Designing an antibody Fv against a YhcU family protein

The target is a YhcU family protein from Bacillaceae: MKIMYAVTPEQENYMHYLLHYFYTDIFPYYFDDEQIRQFEELGILSLDHEHVTYNGTMKEAFQIISALQSLITVIEHIGEHGEHEQYEWLFERNQNILARHGITFPFQARQFTRKRVLPCSMYVPATSQWVM

The starting Fv, with heavy (H:) and light (L:) chains each numbered sequentially, is: VH: EVQLVQSGAEVKKPGESLKISCKGSGYTFAKYGLGWVRQMPGKGLEWMGDIVSELNLIYYSEKFKVQVTISADKSISTAYLQWSSLKASDTAMYYCARGDPKYGDAFAYWGQGTLVTVSS VL: DIVMTQTPLSLSVTPGQPASISCRSSQSLTNGNGKIYLHWYLQKPGQSPQLLIYEASNRAEGVPDRFSGSGSGTDFTLKISRVEAEDVGVYYCMQNLESPITFGQGTKVEIK

This is the structural model for those sequences.
């Protein structure tokens, strides 16, 4: 049984924005198109609305949003500086918060230490094809 | 080697503001989480929140989120716990503590505590 | 929030006798990677808490081997094989699986 919750339209829109941000602005710099498509098929960072009568609270929505924001902040810091060991506990804390709410984020901090200059083909400007 | 040294005991009246401190040494202060734990007289331990100052990430227990402000000044390796308007129910011992990845991120290092007494 | 329940809340022990403290969590403290997010602390009278046992069963540095921890899932036990006068204080379990971090109510251990 998965835990779902009722949210305000604003909270729901912001959660979708944060989930989308991972797929558009983060994953393309670290994974290839095949991996990202597999993430979608596996329901990674998915809110599953089909299977739960939900009686969630504003507190639960805040926990999810805060966990997603924290993960984005940590990933962007690691990509800038390349250090990851001291931040593994932050990944674990936020992964565990998300998992409590049925949201899968099965990554380790070390997977985000080598940000590519160009994203995978999901976002490839025509001019960047010749940068090599 | 890792040490956490807290500011001294405080005696306050309801409605006054207060900022207590915790200075860390023997490690890279900004890169580790520093938590605050309350112990009311004769009671158990309550986690209030923590801060990772390099990332400016602050986590609060919902119970304390609107009652206190957690902050840090990483240039002097110091974390703060702050009230804008104290209540008698804020009378407690306040500890700072740091997790250690070696110990499963359990609180391995504790400050000596700051006793805050709020009475009219 | 994960509720941590300790039993007993108070123990009176004859020196040299064993003691056992139970901690039960409202949710499993083992995640999918097998890591156990349960830790034990001792607060001696007038002192700050000190870490005794981390991840259910591992002694922190400097902790005597008369202290041992066991358990998994939702049920955990701290044992003291032979209680000494210096072991007096309040024992707490703590979970750090998720925020907020929560402690048990504490178990006061005294010498009778």
């Amino acid at each position: 049984m998965k835990i779902m919750y009722a949210v305000t339209p604003e909270q729901e829109n912001y959660m979708h924005y944060l989930l989308h941000y991972f797929y558009t602005d983060i994953f393309p710099y670290y994974f290839d198109d095949e991996q990202i498509r597999q993430f979608e098929e596996l329901g990674i960072l998915s809110l599953d609305h089909e299977h739960v009568t939900y009686n969630g609270t504003m507190k639960e929505a805040f926990q999810i949003i805060s966990a997603l924001q924290s993960l984005i902040t940590v990933i962007e810091h690691i990509g800038e500086h390349g250090e990851h060991e001291q931040y593994e506990w932050l990944f674990e804390r936020n992964q565990n918060i998300l998992a409590r709410h049925g949201i899968t984020f099965p990554f380790q901090a070390r997977q985000f230490t080598r940000k590519r200059v160009l994203p995978c083909s999901m976002y490839v400007p025509a001019t960047s094809q010749w940068v090599m | 080697e890792v040490q956490l040294v807290q500011s001294g005991a405080e005696v306050k009246k309801p409605g006054e503001s207060l900022k207590i401190s915790c200075k860390g040494s023997g490690y890279t202060f900004a890169k580790y989480g520093l938590g605050w734990v309350r112990q009311m007289p004769g009671k158990g331990l309550e986690w209030m929140g923590d801060i990772v100052s390099e990332l400016n990430l602050i986590y609060y227990s919902e119970k304390f989120k609107v009652q206190v402000t957690i902050s840090a000044d990483k240039s002097i390796s110091t974390a703060y716990l702050q009230w804008s308007s104290l209540k008698a129910s804020d009378t407690a011992m306040y500890y700072c503590a740091r997790g250690d990845p070696k110990y499963g991120d359990a609180f391995a290092y504790w400050g000596q505590g700051t006793l805050v007494t709020v009475s009219s | 929030d994960i509720v941590m329940t300790q039993t007993p809340l108070s123990l009176s022990v004859t020196p040299g006798q064993p003691a056992s403290i139970s901690c039960r969590s409202s949710q499993s403290l083992t995640n999918g990677n097998g890591k156990i997010y349960l830790h034990w602390y001792l607060q001696k009278p007038g002192q700050s808490p000190q870490l005794l046992i981390y991840e259910a069963s591992n002694r922190a540095e400097g902790v005597p081997d008369r202290f041992s921890g066991s358990g998994s899932g939702t049920d955990f036990t701290l044992k003291i094989s032979r209680v000494e006068a210096e072991d007096v204080g309040v024992y707490y379990c703590m979970q750090n699986l998720e925020s907020p971090i929560t402690f048990g109510q504490g178990t006061k251990v005294e010498i009778k």

All structures and effects on binding described here come from computation rather than experiment.

Q: With the starting design as the reference, what does H:p.Leu57Ser do in CDR-H2?

A: It is predicted to weaken binding. H:Leu57 rests against target Ser70 and Thr73, and the serine variant cannot be placed reliably on the target. A small polar side chain probably covers this stretch of helix less well than leucine, which stays.

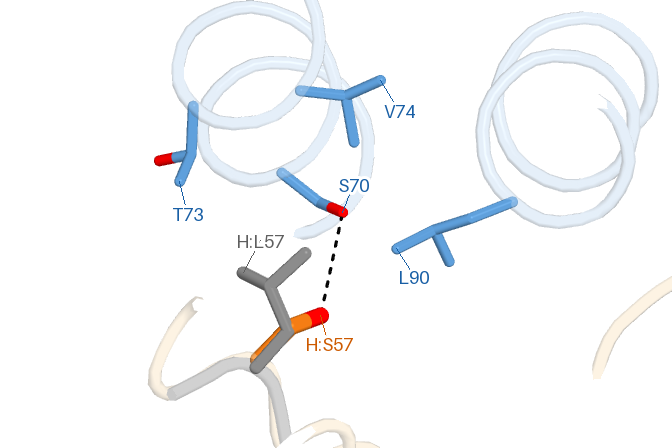
H:p.Leu57Ser near target Ser70 and Thr73, with the old side chain gray, the new one orange and target residues blue. The close-ups each come from a single predicted structure, whose polar contacts are dashed; the text goes by what most predictions agree on, which may be fewer bonds.

Q: How does H:p.Leu55Thr, in the same loop, compare with the reference?

A: This variant is predicted to bind much more weakly. H:Leu55 lies against the rings of target His77 and Tyr87. The threonine complex is too uncertain to inspect, but a shorter, more polar side chain plausibly offers those rings less nonpolar surface.

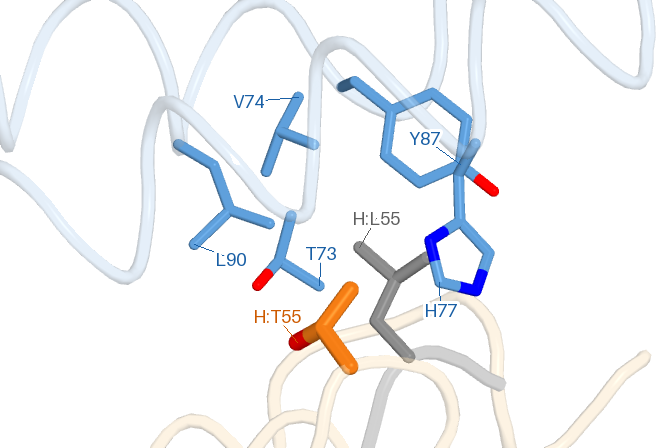
H:p.Leu55Thr beside target His77, Tyr87 and Leu90.

Q: What about an aromatic residue there, H:p.Leu55Tyr?

A: The mutation is predicted to be strongly deleterious. No dependable arrangement emerges to replace leucine's packing with target His77 and Tyr87. Although aromatic rings can stack, tyrosine may be too long and rigid for the space available.

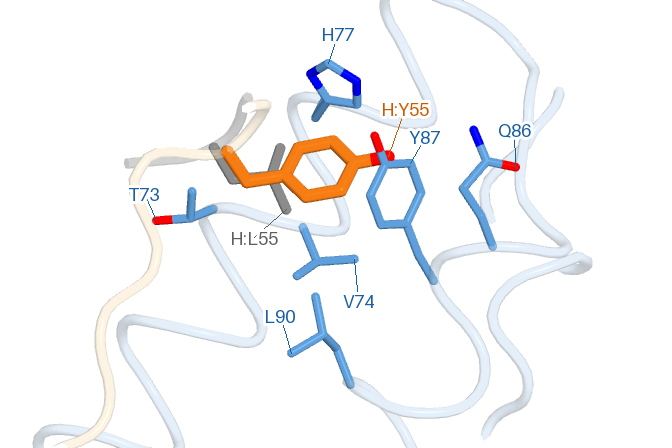
H:p.Leu55Tyr laid onto the reference's pose, with target His77, Gln86 and Tyr87.

Q: What is expected of H:p.Leu55Gly?

A: It is predicted to weaken binding greatly, so leucine remains. Glycine has no side chain to set against target His77 and Tyr87, and it may also loosen the loop. Both explanations are inferences, since the variant's placement is unresolved.

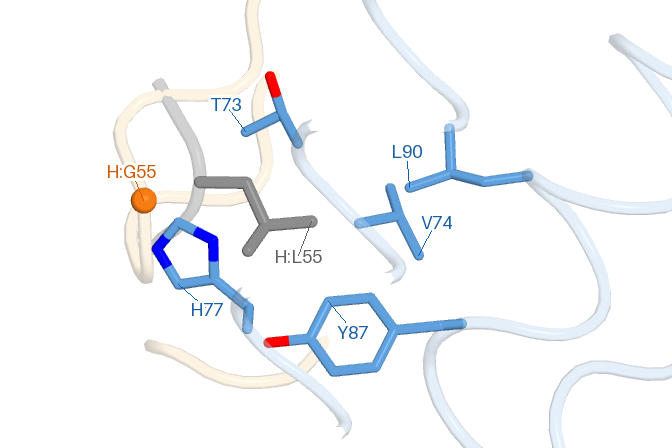
H:p.Leu55Gly with target Thr73, His77 and Tyr87.

Q: In CDR-L3, what is the effect of L:p.Leu97Met?

A: The variant is predicted to bind more tightly and becomes the reference. Like leucine, methionine touches target Asn96 and hydrogen-bonds to it through the backbone. The new packing appears next door, between L:Glu98 and target Ile97 and between L:Ser99 and target Arg93. The flexible, unbranched side chain may let the loop settle closer to the helix.

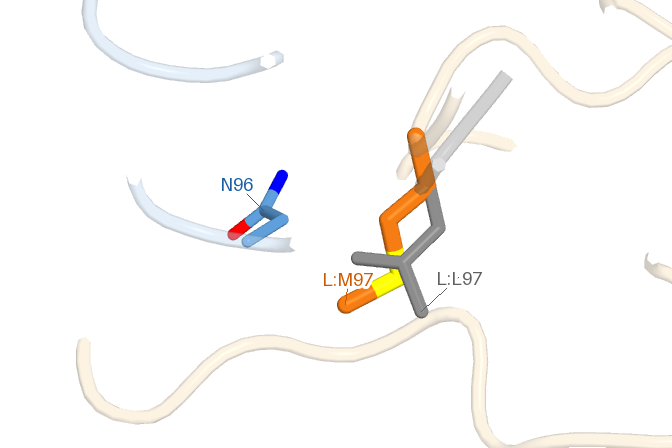
L:p.Leu97Met next to target Asn96.

Q: How does H:p.Glu54Gly fare in CDR-H2?

A: It is predicted to be deleterious. H:Glu54 packs against target His77 and forms a hydrogen bond with it, whereas glycine makes no lasting contact. Farther away, H:Tyr59 loses its packing with target Arg93 and its hydrogen bond to target Asn94, while L:Ser99 trades packing for a hydrogen bond with that arginine. Glutamate seems to help position the loop, and it is retained.

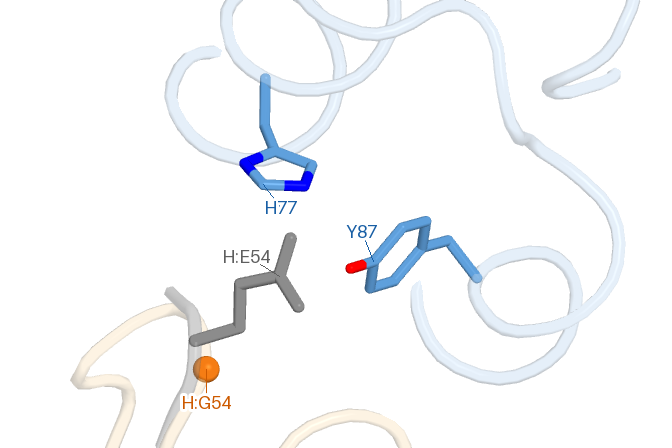
H:p.Glu54Gly beside target His77 and Tyr87.

Q: What does L:p.Met97Tyr do in CDR-L3?

A: The mutation is predicted to be roughly neutral, and methionine stays. Tyrosine keeps both the packing and the backbone hydrogen bond with target Asn96. A backbone bond requires no particular side chain, which may explain some of this tolerance, though these contacts do not show why leucine does less well.

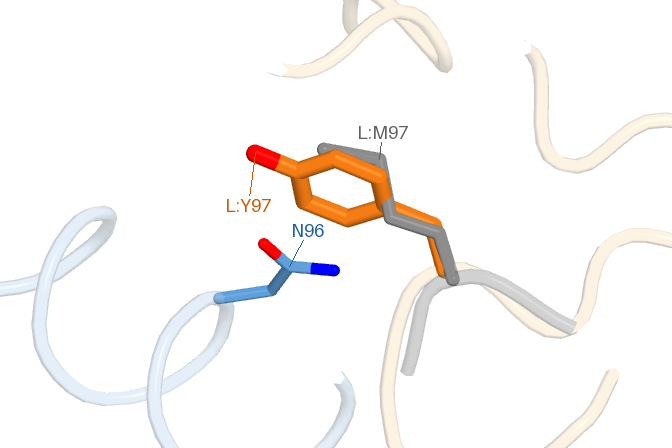
L:p.Met97Tyr with target Asn96.

Q: Two residues along, how does L:p.Ser99Thr compare?

A: It is predicted to strengthen binding and joins L:Met97 in the reference. Serine and threonine both lie against target Arg93, so the contacts alone do not explain the gain. Threonine's extra methyl group might fill a little space or steady the loop while preserving the hydroxyl.

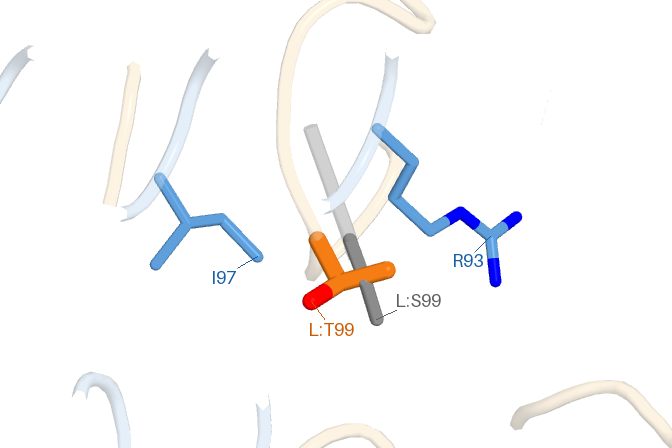
L:p.Ser99Thr near target Arg93 and Ile97.

Q: Back in CDR-H2, what follows from H:p.Leu55Val?

A: The variant is predicted to bind more weakly and is set aside. Valine still meets target His77 and Tyr87, and H:Val52 gains contact with target Leu90. The penalty is milder than with threonine, tyrosine or glycine, suggesting that the site prefers an aliphatic side chain and that leucine's longer reach also matters.

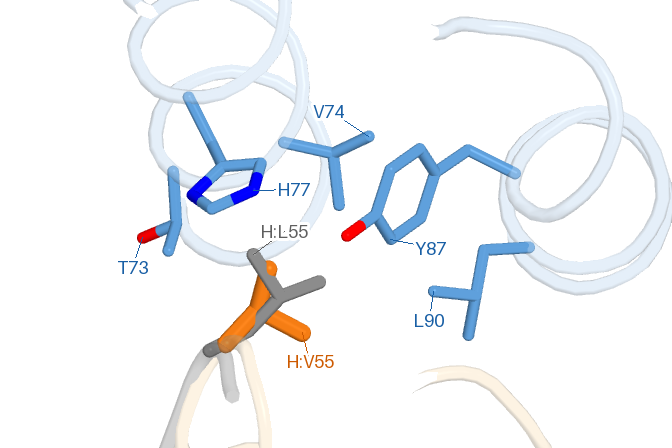
H:p.Leu55Val among target His77, Tyr87 and Leu90.

Q: What happens with L:p.Thr99Asp in CDR-L3?

A: This is predicted to weaken binding sharply, so threonine is kept. Aspartate preserves the packing with target Arg93 and adds a salt bridge to it, and H:Lys31 gains a backbone hydrogen bond to target Gln86. However, L:Lys35 no longer packs against target Glu92, nor L:Met97 against target Asn96. Stripping water from the carboxylate may cost more than the new ion pair returns.

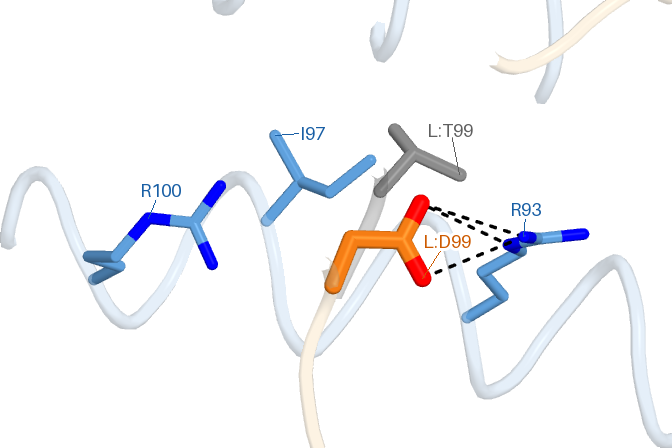
L:p.Thr99Asp with target Arg93, Ile97 and Arg100.

Q: How does the design respond to H:p.Tyr59Arg in CDR-H2?

A: It is predicted to bind far more weakly. H:Tyr59 hydrogen-bonds to target Ser70 and Asn94 while leaning on target Leu90 and Arg93, and the arginine variant yields no trustworthy complex. Arginine probably cannot reproduce the pairing of ring and hydroxyl, and it would bring positive charge close to target Arg93.

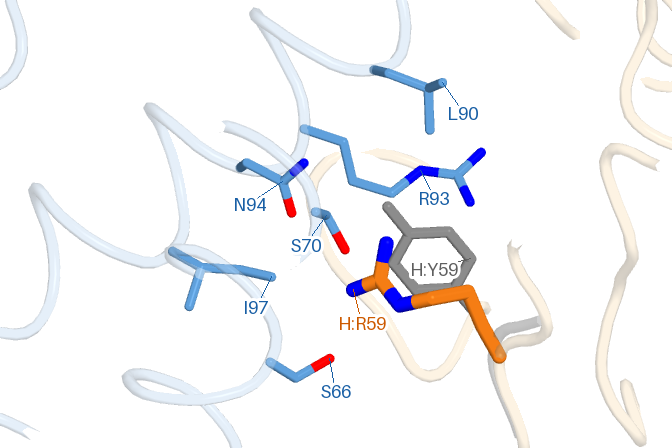
H:p.Tyr59Arg amid target Ser70, Leu90, Arg93 and Asn94.

Q: What does the charge reversal L:p.Glu98Lys do in CDR-L3?

A: It is predicted to be highly deleterious. Glutamate lies along target Arg100 and forms a salt bridge with it, while lysine touches target Asn96 instead. Packing is also lost between H:Leu57 and target Thr73 and between L:Lys35 and target Glu92, as is a salt bridge from L:Asp1 to target Lys59. Repulsion from the arginine may shift the whole Fv.

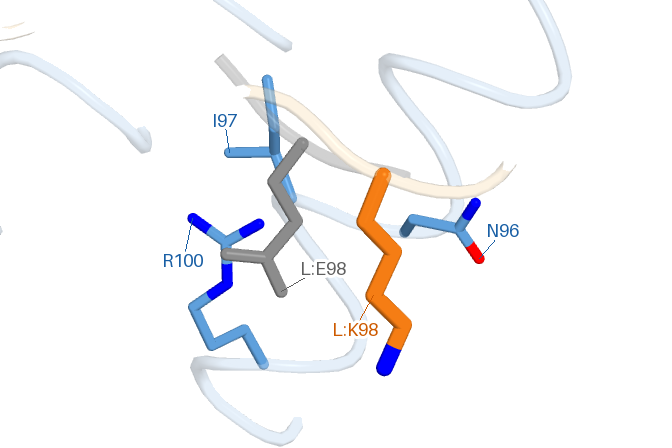
L:p.Glu98Lys near target Asn96, Ile97 and Arg100.

Q: In CDR-H1, what is the effect of H:p.Gly33Glu?

A: The mutation is predicted to weaken binding. Glycine only grazes target Trp89, whereas glutamate packs against it and forms a salt bridge with target Arg93. Meanwhile, H:Tyr59 loses its packing with that arginine and its hydrogen bond to target Asn94. The added charge may disturb an arrangement worth more than the new contacts.

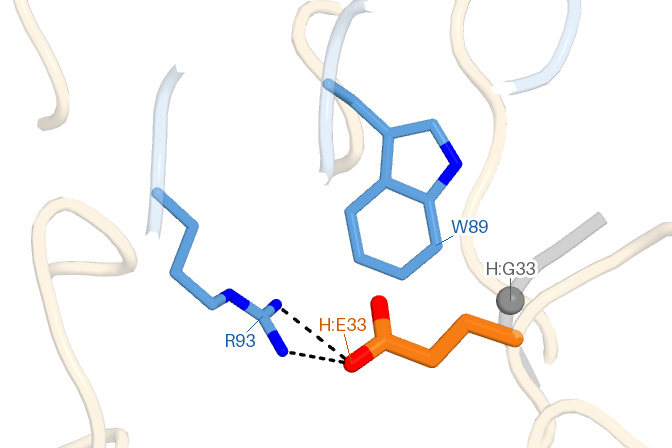
H:p.Gly33Glu beside target Trp89 and Arg93.

Q: How does H:p.Glu54Phe fare in CDR-H2?

A: This variant is predicted to bind much more weakly, and its position on the target is uncertain. Phenylalanine cannot replace glutamate's hydrogen bond to target His77. Glycine cannot either, so the larger penalty here may reflect the added difficulty of fitting a bulky ring.

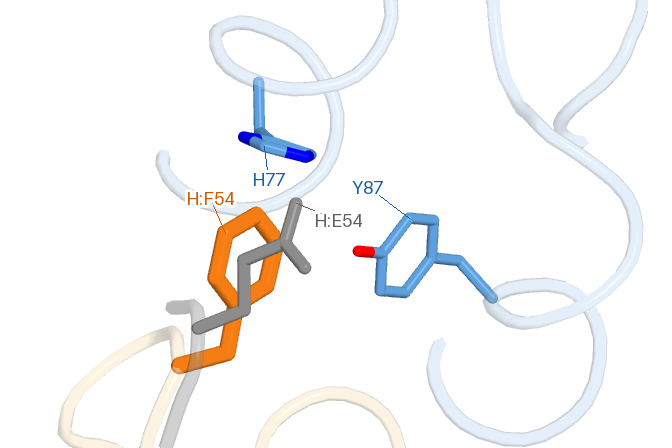
H:p.Glu54Phe with target His77 and Tyr87.

Q: What is expected of H:p.Gly33Gln in CDR-H1?

A: It is predicted to leave binding about the same, so glycine stays. Glutamine makes fuller contact with target Trp89, and H:Val52 picks up target Tyr87, but L:Lys35 loses its packing with target Glu92. Since glutamine is close to glutamate in size, the earlier penalty at this position more likely comes from charge than from bulk.

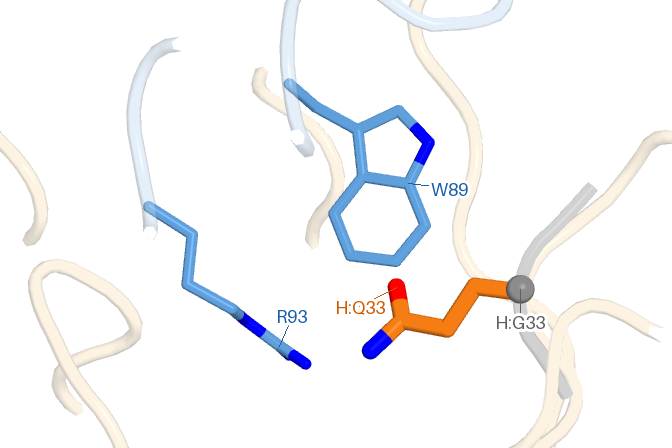
H:p.Gly33Gln near target Trp89 and Arg93.

Q: In CDR-H3, what does H:p.Asp105Asn do?

A: It is predicted to strengthen binding greatly, and the variant becomes the reference. Both residues rest on target Trp89, but aspartate holds a negative charge near target Glu92. The neutral amide keeps nearly the same shape and probably relieves that repulsion.

Elsewhere, H:Lys31 exchanges its salt bridge with target Glu83 for packing and a backbone hydrogen bond with target Gln86, and H:Val52 gains contact with target Tyr87. Packing is lost between H:Tyr59 and target Arg93 and between L:Lys35 and target Glu92.

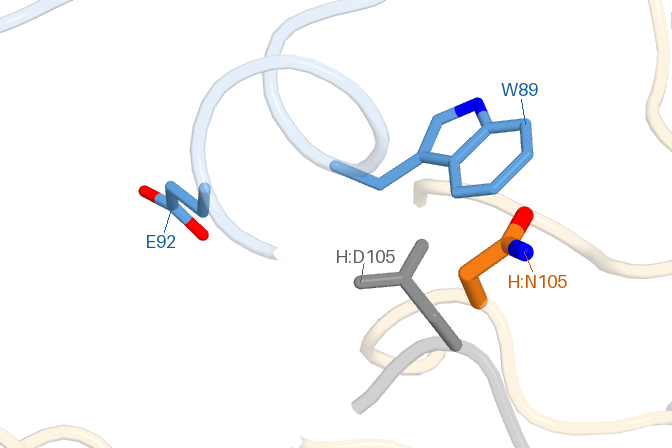
H:p.Asp105Asn beside target Trp89 and Glu92.

Q: How does L:p.Glu98Val in CDR-L3 compare with this reference?

A: The mutation is predicted to be about neutral and is not carried forward. Valine gives up the salt bridge to target Arg100 but still packs against that residue and target Ile97, and it also reaches target Asn96. H:Tyr59 regains contact with target Arg93, and L:Tyr37 forms a hydrogen bond to target Glu92. These gains may offset the missing ion pair, which suggests that lysine's penalty owes much to its positive charge.

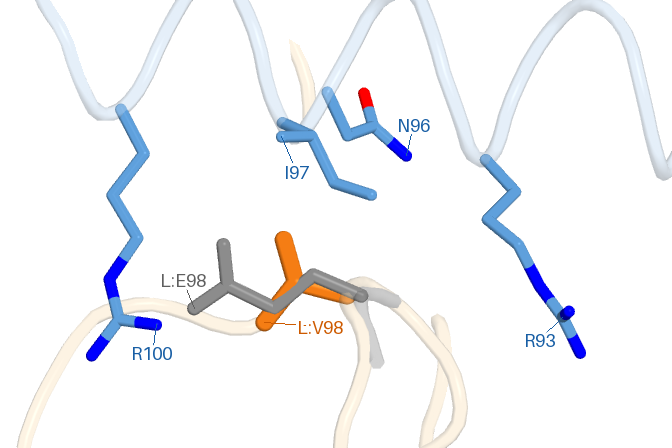
L:p.Glu98Val with target Asn96, Ile97 and Arg100.

The best design overall carries H:p.Asp105Asn + L:p.Leu97Met + L:p.Ser99Thr and is predicted to bind far more tightly than the start, with a confidently modelled interface. Its sequence is: VH: EVQLVQSGAEVKKPGESLKISCKGSGYTFAKYGLGWVRQMPGKGLEWMGDIVSELNLIYYSEKFKVQVTISADKSISTAYLQWSSLKASDTAMYYCARGDPKYGNAFAYWGQGTLVTVSS VL: DIVMTQTPLSLSVTPGQPASISCRSSQSLTNGNGKIYLHWYLQKPGQSPQLLIYEASNRAEGVPDRFSGSGSGTDFTLKISRVEAEDVGVYYCMQNMETPITFGQGTKVEIK

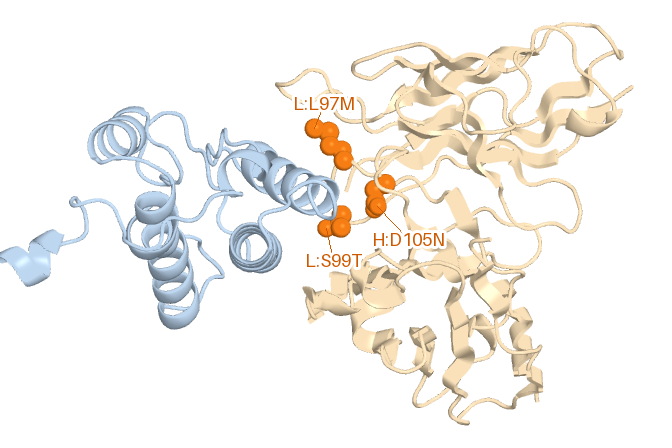
The whole final complex, with the target pale blue, the binder pale orange and the side chains that differ from the start as orange spheres.

Against this target, the predictions favor a CDR-H2 that combines aliphatic packing with well-placed hydrogen bonds. H:Leu55 covers target Thr73, His77 and Tyr87, and H:Leu57 covers target Ser70 and Thr73. Polar H:Glu54 sits against target His77 and Tyr87, while H:Tyr59 links target Ser70 and Asn94. Every replacement tried at these positions is predicted to weaken binding.

Beside target Trp89 and Glu92, the preference is for a neutral amide, H:Asn105. In CDR-L3, it is for L:Met97 or a tyrosine against target Asn96, for small, uncharged L:Thr99 against target Arg93, and for L:Glu98 or a valine against target Ile97 and Arg100. Salt bridges from H:Asp50 to target Arg93 and from L:Lys35 to target Glu92 are present in both the starting and final models, though no variant tests them directly.

The predictions argue against like charges facing target Glu92, Arg93 or Arg100, and against either glycine or a bulky ring in place of H:Glu54 or H:Leu55. They also disfavor adding acidic residues around target Arg93, even where a new salt bridge forms. What they reward are modest changes that preserve the local packing, above all the removal of a poorly placed charge.